# Antibody Fv variants against a cupin domain-containing protein

The target is a cupin domain-containing protein from Spirochaetota.

Target sequence: MIKKKNEMVTSVREKMRGGNGSVLATSLMDEGTIAHCRLFSELKLEKGCSIGQHDHVNETEYYLITGGQGIVTEADGEKTVSAGDLVITGGGASHAIRNEGDEPLTFIALIILD

Starting Fv (heavy chain H: and light chain L:, each numbered sequentially): VH: EVQLVQSGAEVKKPGSSVKVSCKASGGIFKFHDDSWVRQAPGQGLEWMGGIDYIFGTTNYAQKFQGRVTITADESTSTAYMELSSLRSEDTAVYYCARKPFLPEDEPSWGQGTLVTVSS VL: NFMLTQPHSVSESPGKTVTISCTRSSGDIGRSKVYWYQQRPGSAPTTVIYRDDKRPSGVPDRFSGSIDSSSNSASLTISGLKTEDEADYYCQSDDPQLTLWVFGGGTKLTVL

Predicted complex (target, then binder):
Amino acid sequence: MIKKKNEMVTSVREKMRGGNGSVLATSLMDEGTIAHCRLFSELKLEKGCSIGQHDHVNETEYYLITGGQGIVTEADGEKTVSAGDLVITGGGASHAIRNEGDEPLTFIALIILD
Amino acid sequence: EVQLVQSGAEVKKPGSSVKVSCKASGGIFKFHDDSWVRQAPGQGLEWMGGIDYIFGTTNYAQKFQGRVTITADESTSTAYMELSSLRSEDTAVYYCARKPFLPEDEPSWGQGTLVTVSS
Amino acid sequence: NFMLTQPHSVSESPGKTVTISCTRSSGDIGRSKVYWYQQRPGSAPTTVIYRDDKRPSGVPDRFSGSIDSSSNSASLTISGLKTEDEADYYCQSDDPQLTLWVFGGGTKLTVL
Repeated sequence: MIKKKNEMVTSVREKMRGGNGSVLATSLMDEGTIAHCRLFSELKLEKGCSIGQHDHVNETEYYLITGGQGIVTEADGEKTVSAGDLVITGGGASHAIRNEGDEPLTFIALIILD
Repeated sequence: EVQLVQSGAEVKKPGSSVKVSCKASGGIFKFHDDSWVRQAPGQGLEWMGGIDYIFGTTNYAQKFQGRVTITADESTSTAYMELSSLRSEDTAVYYCARKPFLPEDEPSWGQGTLVTVSS
Repeated sequence: NFMLTQPHSVSESPGKTVTISCTRSSGDIGRSKVYWYQQRPGSAPTTVIYRDDKRPSGVPDRFSGSIDSSSNSASLTISGLKTEDEADYYCQSDDPQLTLWVFGGGTKLTVL
């Protein structure tokens, strides 16, 4: 099976998790089609946009960075990420991510329930 | 089945605020989204706003923008709706409706909370 | 951004079949999910159909939901009508890009 790009729904999420600006979210699979999966989407943040700090309890979130650079805030501080990097947050840990760079920040977000 | 229990009926004066709670009983549950819906006497169902838990965003119907605040405490599976600057036209039954995370499960409705606004 | 239009009332005799329509004014109804709620007088709404055509546990199989893409509408069909089916029925759909619910105006079903 091949799901074509024009079958994917894109939405704009303002102030996601209390962050700044907008997140462009493209749903990669229809809701509820992947067992134990709460989210499977491509997220895009333009310059100055962010996802606010939040935790993941009884689930793990994976960000696979596909473009641009981001700043991830974890409990122990801020860390820079770029294309190819994988951010893993679960077990009650928290994170935020923001784009302070000139290029769009893009990543695949996947949430798997424990 | 998730059971939703709302806070009790309230009588309010014009210009005041009301905060209605909606608790999922029997455990801690994950939801996809919540909505708050009201029904004035003899009228249909009117959407007020809701929370999307996947993205952590809140949306309000234009009619209520600026007067309604919808929040949640995921650690207790409780949602809240606060309506300010109450008027007599706000007399209605207020419902919470919660869509579960899993598509095999049906949406649940709270029992309703009567808010009466009288001078 | 869109409206859902239902007939104000429908009536039919016990044992017969009724269909309640729900027409979406803009956007493709097939890109979202449709829900049907039953509300008896003095009671909270209850779900009779969710995600277009699914029945909750305890809802009889004489209740069915369907989507007609050509008319951009959804339908609730109740066969073998019983007097206990007399209630108000609401359709509801959402914007697939936002958490934004839209209700139809409701349909009063009378079983004569």

All structures and binding effects here are computed, not measured.

## 1. H:I54W

H:I54, in CDR-H2, rests against target L39. From what the model says, H:I54W likely diminishes binding greatly. The variant cannot be placed reliably on the target, perhaps because an indole is too bulky for this spot. The starting design remains the current lead.

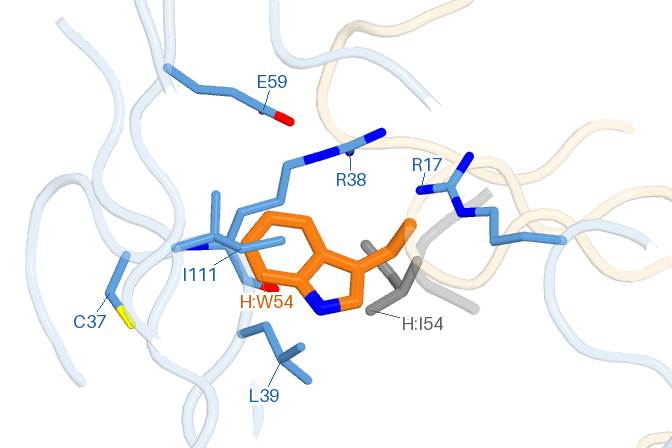
H:I54W overlaid on the earlier pose, with the old side chain gray, the new one orange, and target R17, C37, R38, L39, E59 and I111 blue. Each close-up shows one of several predicted models, with close polar atoms joined by dashes; a bond that most other predictions lack is treated as absent in the text.

## 2. H:P103N

H:P103, in CDR-H3, lies against target G32. With H:P103N, the binder is predicted to grip the target worse. Asparagine hydrogen-bonds to the backbone of target E31, but this apparently does not make up for proline's packing and rigidity. Proline stays.

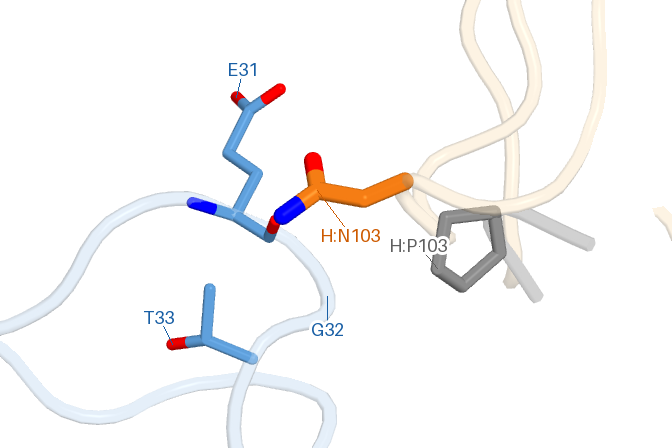
H:P103N beside target E31, G32 and T33.

## 3. H:I54L + L:T99V

H:I54 contacts target L39, while L:T99 in CDR-L3 grazes target R13. When H:I54L + L:T99V is introduced into the current lead, predicted binding improves, and both changes carry forward.

H:L54 meets target R38 as well as L39, and its backbone hydrogen-bonds to target R17. L:V99 brushes target S11 and R13, and H:K30 gains packing and a backbone hydrogen bond with target R38. Leucine's branching may fit this surface better, though neither change is tested alone.

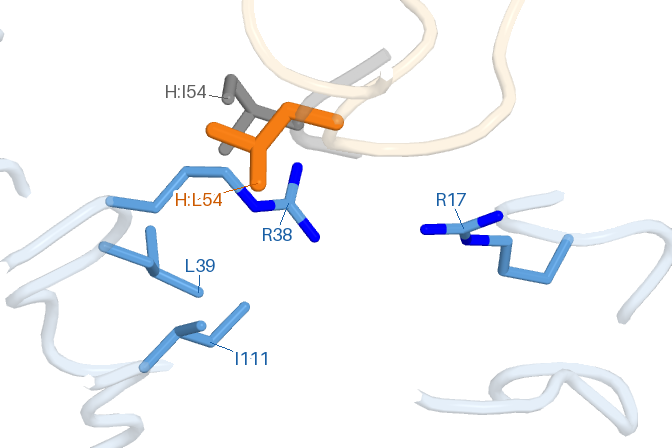
H:I54L among target R17, R38, L39 and I111.

## 4. H:F31Y + H:D52W

H:F31 in CDR-H1 leans on target R38 and L113, and H:D52 in CDR-H2 forms a salt bridge with target R13. The model suggests that H:F31Y + H:D52W sharply diminishes binding, so neither is kept. No dependable pose emerges. Tryptophan cannot preserve the salt bridge, but tyrosine's added hydroxyl could also contribute.

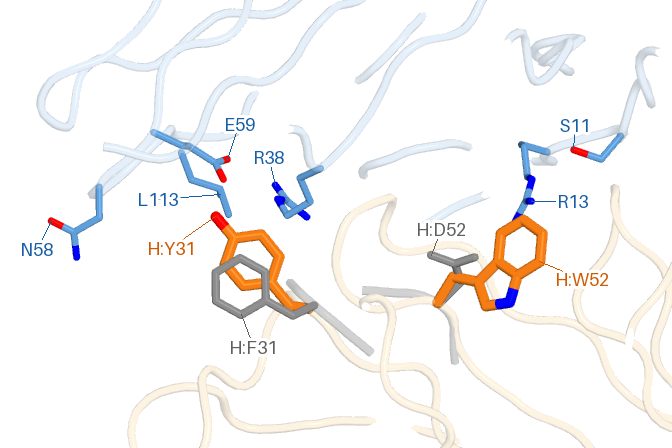
H:F31Y + H:D52W overlaid on the earlier pose, with target S11, R13, R38, N58, E59 and L113.

## 5. H:F55L

H:F55, in CDR-H2, nestles among target R13, M16, A25 and L39. With H:F55L, the binder is expected to grip far worse, and the current lead stands. The bound arrangement is uncertain; leucine probably covers this largely nonpolar patch less fully than a flat ring does.

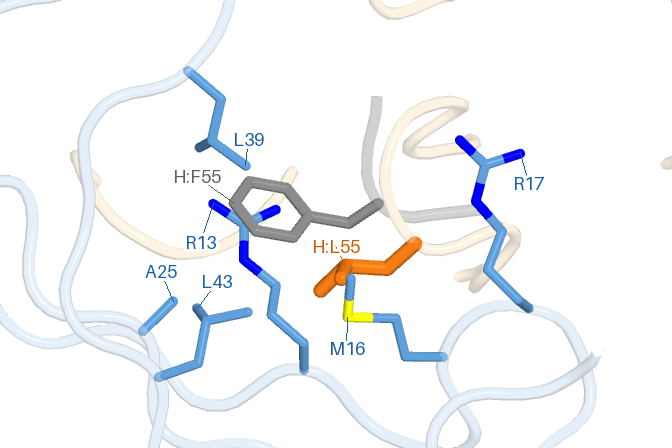
H:F55L overlaid on the earlier pose, with target R13, M16, R17, A25, L39 and L43.

## 6. H:D52E + H:F55L

H:D52 pairs with target R13, which H:F55 also touches, along with target M16, A25 and L39. When H:D52E + H:F55L enters the current lead, computed binding is greatly weakened, and the pair is dropped. There is no trustworthy pose. Since H:F55L is already damaging alone, this says little about the longer acid.

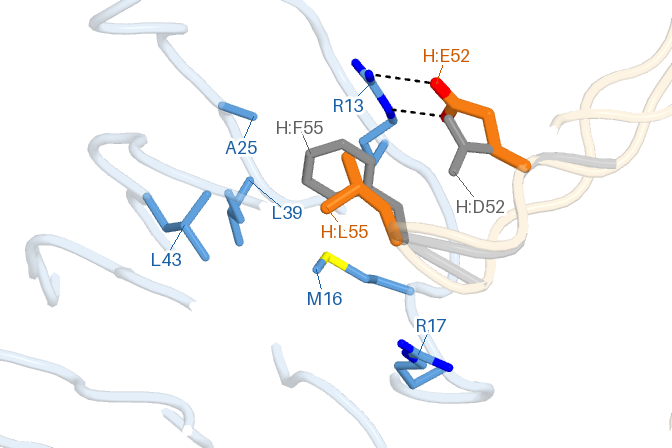
H:D52E + H:F55L with target R13, M16, R17, A25, L39 and L43.

## 7. L:P96L

L:P96, in CDR-L3, sits against V9 on a target strand. According to the model, L:P96L likely enhances binding, and the variant becomes the current lead.

Leucine keeps that contact, while L:R31 loses its packing with target V9 and L:Q97 loses a backbone hydrogen bond to target V12. A larger hydrophobic side chain or a freer loop may help, but the contacts do not explain the gain.

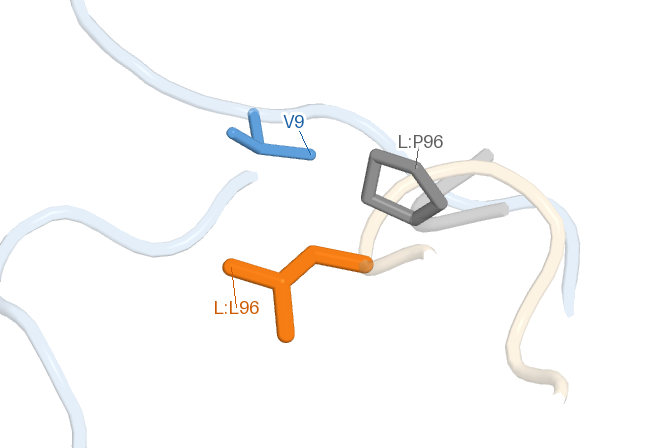
L:P96L beside target V9.

## 8. H:F55L

In the current lead, H:F55 touches target R13, M16, A25 and L39 and shares a backbone hydrogen bond with target R17. With H:F55L, the modelled grip is again far worse. Leucine retains three packing partners but loses target A25 and the R17 bond, suggesting that the ring both fills the patch and positions the loop. Phenylalanine stays.

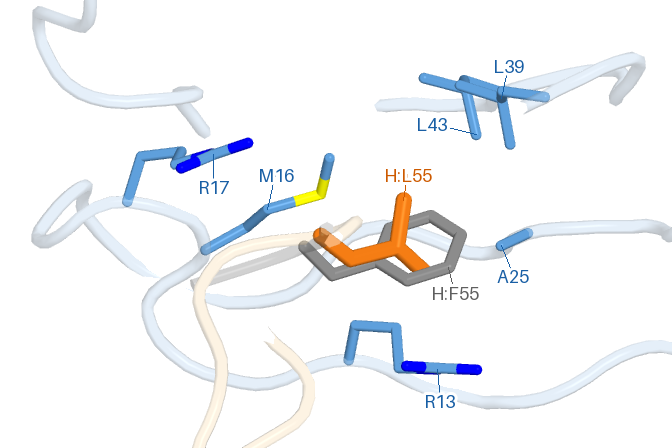
H:F55L among target R13, M16, R17, A25, L39 and L43.

## 9. H:Y53F

H:Y53, in CDR-H2, only skims target R17. When H:Y53F is introduced, predicted binding is essentially unchanged. Phenylalanine makes the same glancing contact, so the hydroxyl seems to matter little in this background. The current lead keeps tyrosine.

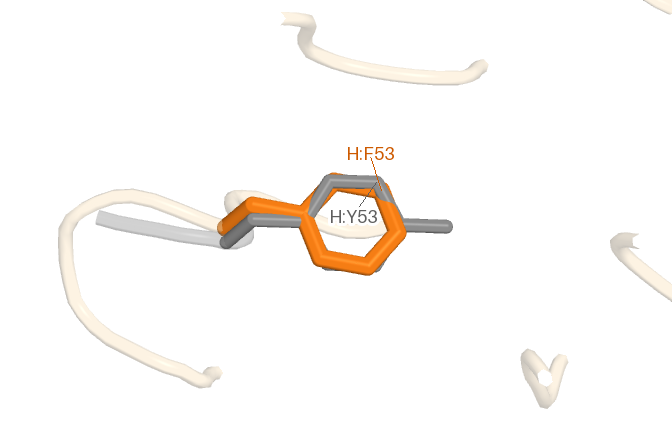
H:Y53F, with no target residue near enough to draw.

## 10. H:T57E + L:L96I

H:T57, in CDR-H2, lies against target R13 and M16, and L:L96 against target V9. The model indicates that H:T57E + L:L96I likely diminishes binding severely. Neither is adopted.

H:E57 keeps its packing with target R13 and adds a salt bridge to it, but leaves target M16, and H:G56 loses its backbone bond to target R17. L:I96 still meets target V9. A disturbed CDR-H2 may outweigh the new charge pair, although the light-chain change could share the blame.

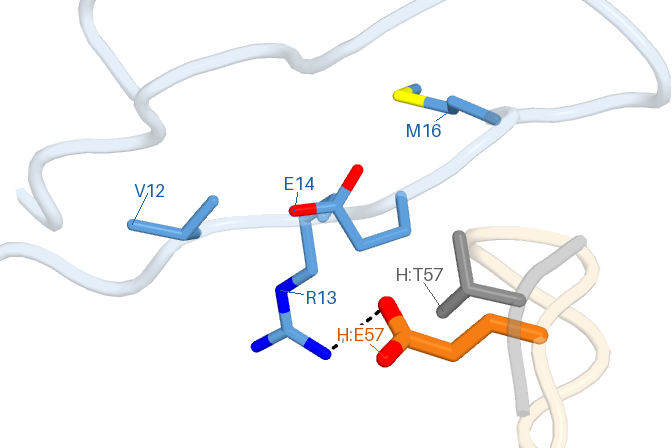
H:T57E with target V12, R13, E14 and M16.

## 11. H:D52N

H:D52 supplies the negative charge opposite target R13. With H:D52N, the binder is predicted to hold the target far less well, so aspartate stays. Asparagine makes only marginal contact with that arginine, and the backbone bond between H:G56 and target R17 disappears. Because the amide is similar in size but neutral, charge is the likely requirement.

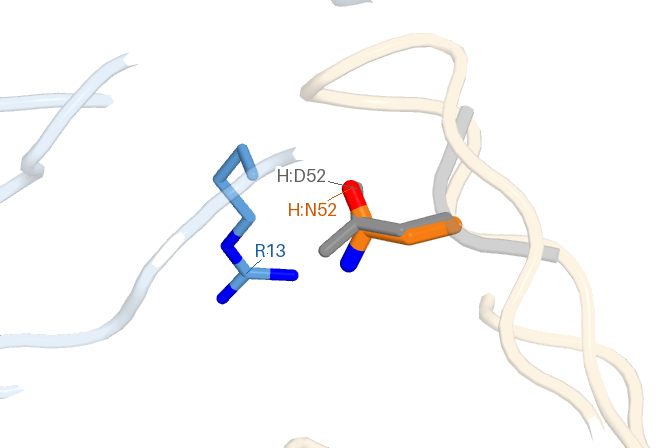
H:D52N beside target R13.

## 12. H:F55V

H:F55 spans target R13, M16, A25 and L39, with its backbone bonded to target R17. When H:F55V is introduced, modelled binding is much weaker, and the change is discarded. No reliable complex results. Valine is shorter still than leucine and presumably leaves the patch underfilled.

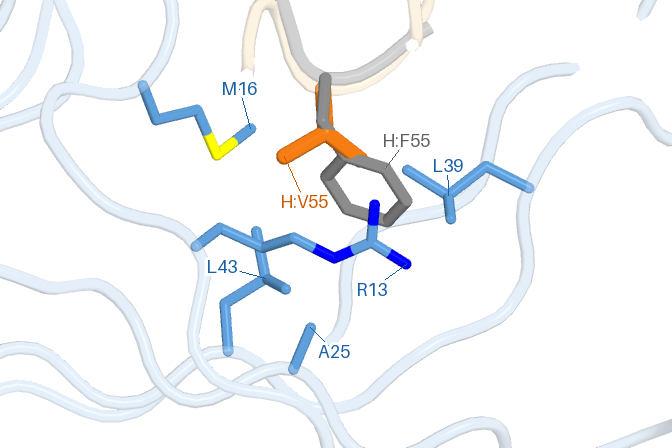
H:F55V overlaid on the earlier pose, with target R13, M16, A25, L39 and L43.

## 13. H:K30S

H:K30, in CDR-H1, rests on target R38, hydrogen-bonds to it through the backbone, and also bonds to the backbone of target V57. From what the model says, H:K30S likely enhances binding, and it joins the current lead.

Serine makes no lasting target contact. However, H:F31 now reaches target E59, and L:R51 in CDR-L2 forms a salt bridge with target E31, which H:F101 stops touching. Removing a positive charge beside target R38 may relieve repulsion and let the neighbouring loops settle.

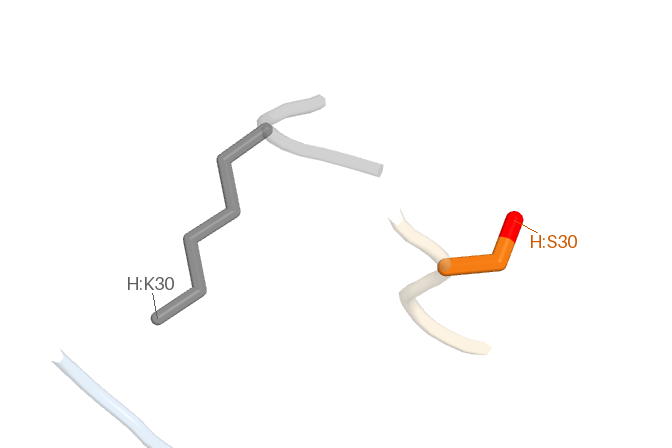
H:K30S, with the earlier binder overlaid on the new pose and no target residue near enough to draw.

## 14. H:L54I + H:F101S

H:L54 contacts target R38 and L39 and bonds through its backbone to target R17; H:F101, in CDR-H3, covers target C37, R38 and L113. With H:L54I + H:F101S, the expected grip is worse, and the current lead stands.

H:I54 preserves leucine's contacts, whereas H:S101 merely brushes target E31, G32 and R38. Hydrogen bonds appear from the H:S30 backbone to target R38 and from L:R51 to the target E31 backbone, and H:P103 meets target G32. Lost aromatic packing plausibly outweighs these gains, though the two changes are not separated.

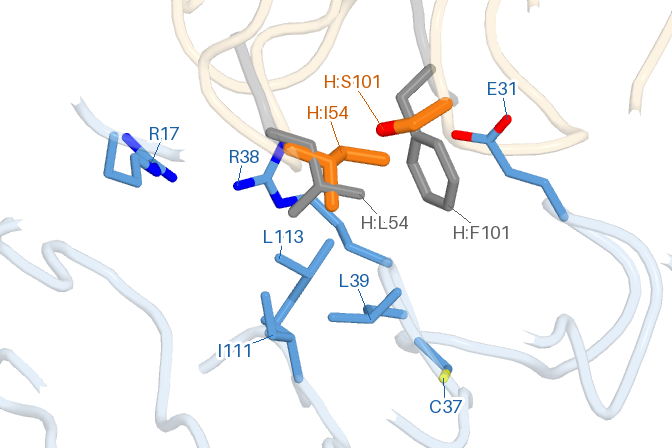
H:L54I + H:F101S with target R17, E31, C37, R38, L39, I111 and L113.

## 15. H:Y53F

H:Y53 now hydrogen-bonds through its backbone to target R17. When H:Y53F is introduced into this lead, predicted binding is greatly weakened, so tyrosine stays.

H:F53 only grazes target R17, and target E31 trades its salt bridge with L:R51 for packing against H:F101. The same change is neutral in variant 9, so its cost seems to depend on the arrangement that accompanies H:K30S. No direct hydroxyl contact explains it.

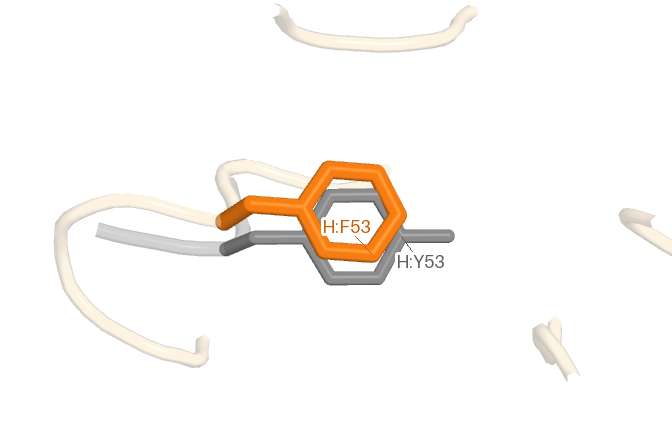
H:Y53F, with no target residue within drawing distance.

## What the target wants from a binder

The best design carries H:K30S + H:I54L + L:P96L + L:T99V. It has a confidently modelled interface and is predicted to bind far better than the start.

Final sequence: VH: EVQLVQSGAEVKKPGSSVKVSCKASGGIFSFHDDSWVRQAPGQGLEWMGGIDYLFGTTNYAQKFQGRVTITADESTSTAYMELSSLRSEDTAVYYCARKPFLPEDEPSWGQGTLVTVSS VL: NFMLTQPHSVSESPGKTVTISCTRSSGDIGRSKVYWYQQRPGSAPTTVIYRDDKRPSGVPDRFSGSIDSSSNSASLTISGLKTEDEADYYCQSDDLQLVLWVFGGGTKLTVL

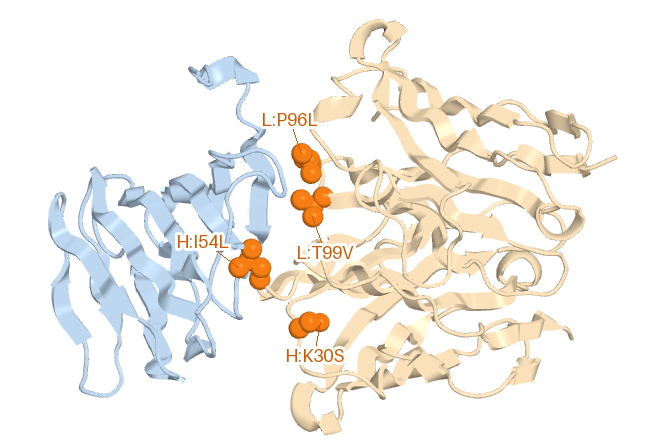
The final complex, with the target pale blue, the binder pale orange and side chains that differ from the start as orange spheres.

The predictions favor an interface built on CDR-H2: aspartate at H:52 opposite target R13, leucine at H:54 against target R38 and L39, and phenylalanine at H:55 across target R13, M16, A25 and L39. The backbone from H:53 to H:56 holds target R17, with tyrosine the safer choice at H:53 and threonine retained at H:57.

Around this core, they favor keeping H:F31 and H:F101 against target R38 and L113, with proline at H:103, a small neutral residue at H:30, and leucine at L:96 near target V9. Valine at L:99 meets target R13, though its separate contribution is unknown.

They argue against great bulk at H:54, smaller aliphatic residues at H:55, loss of charge at H:52 and lysine beside target R38. A new hydrogen bond or salt bridge need not improve predicted binding when existing packing is given up for it.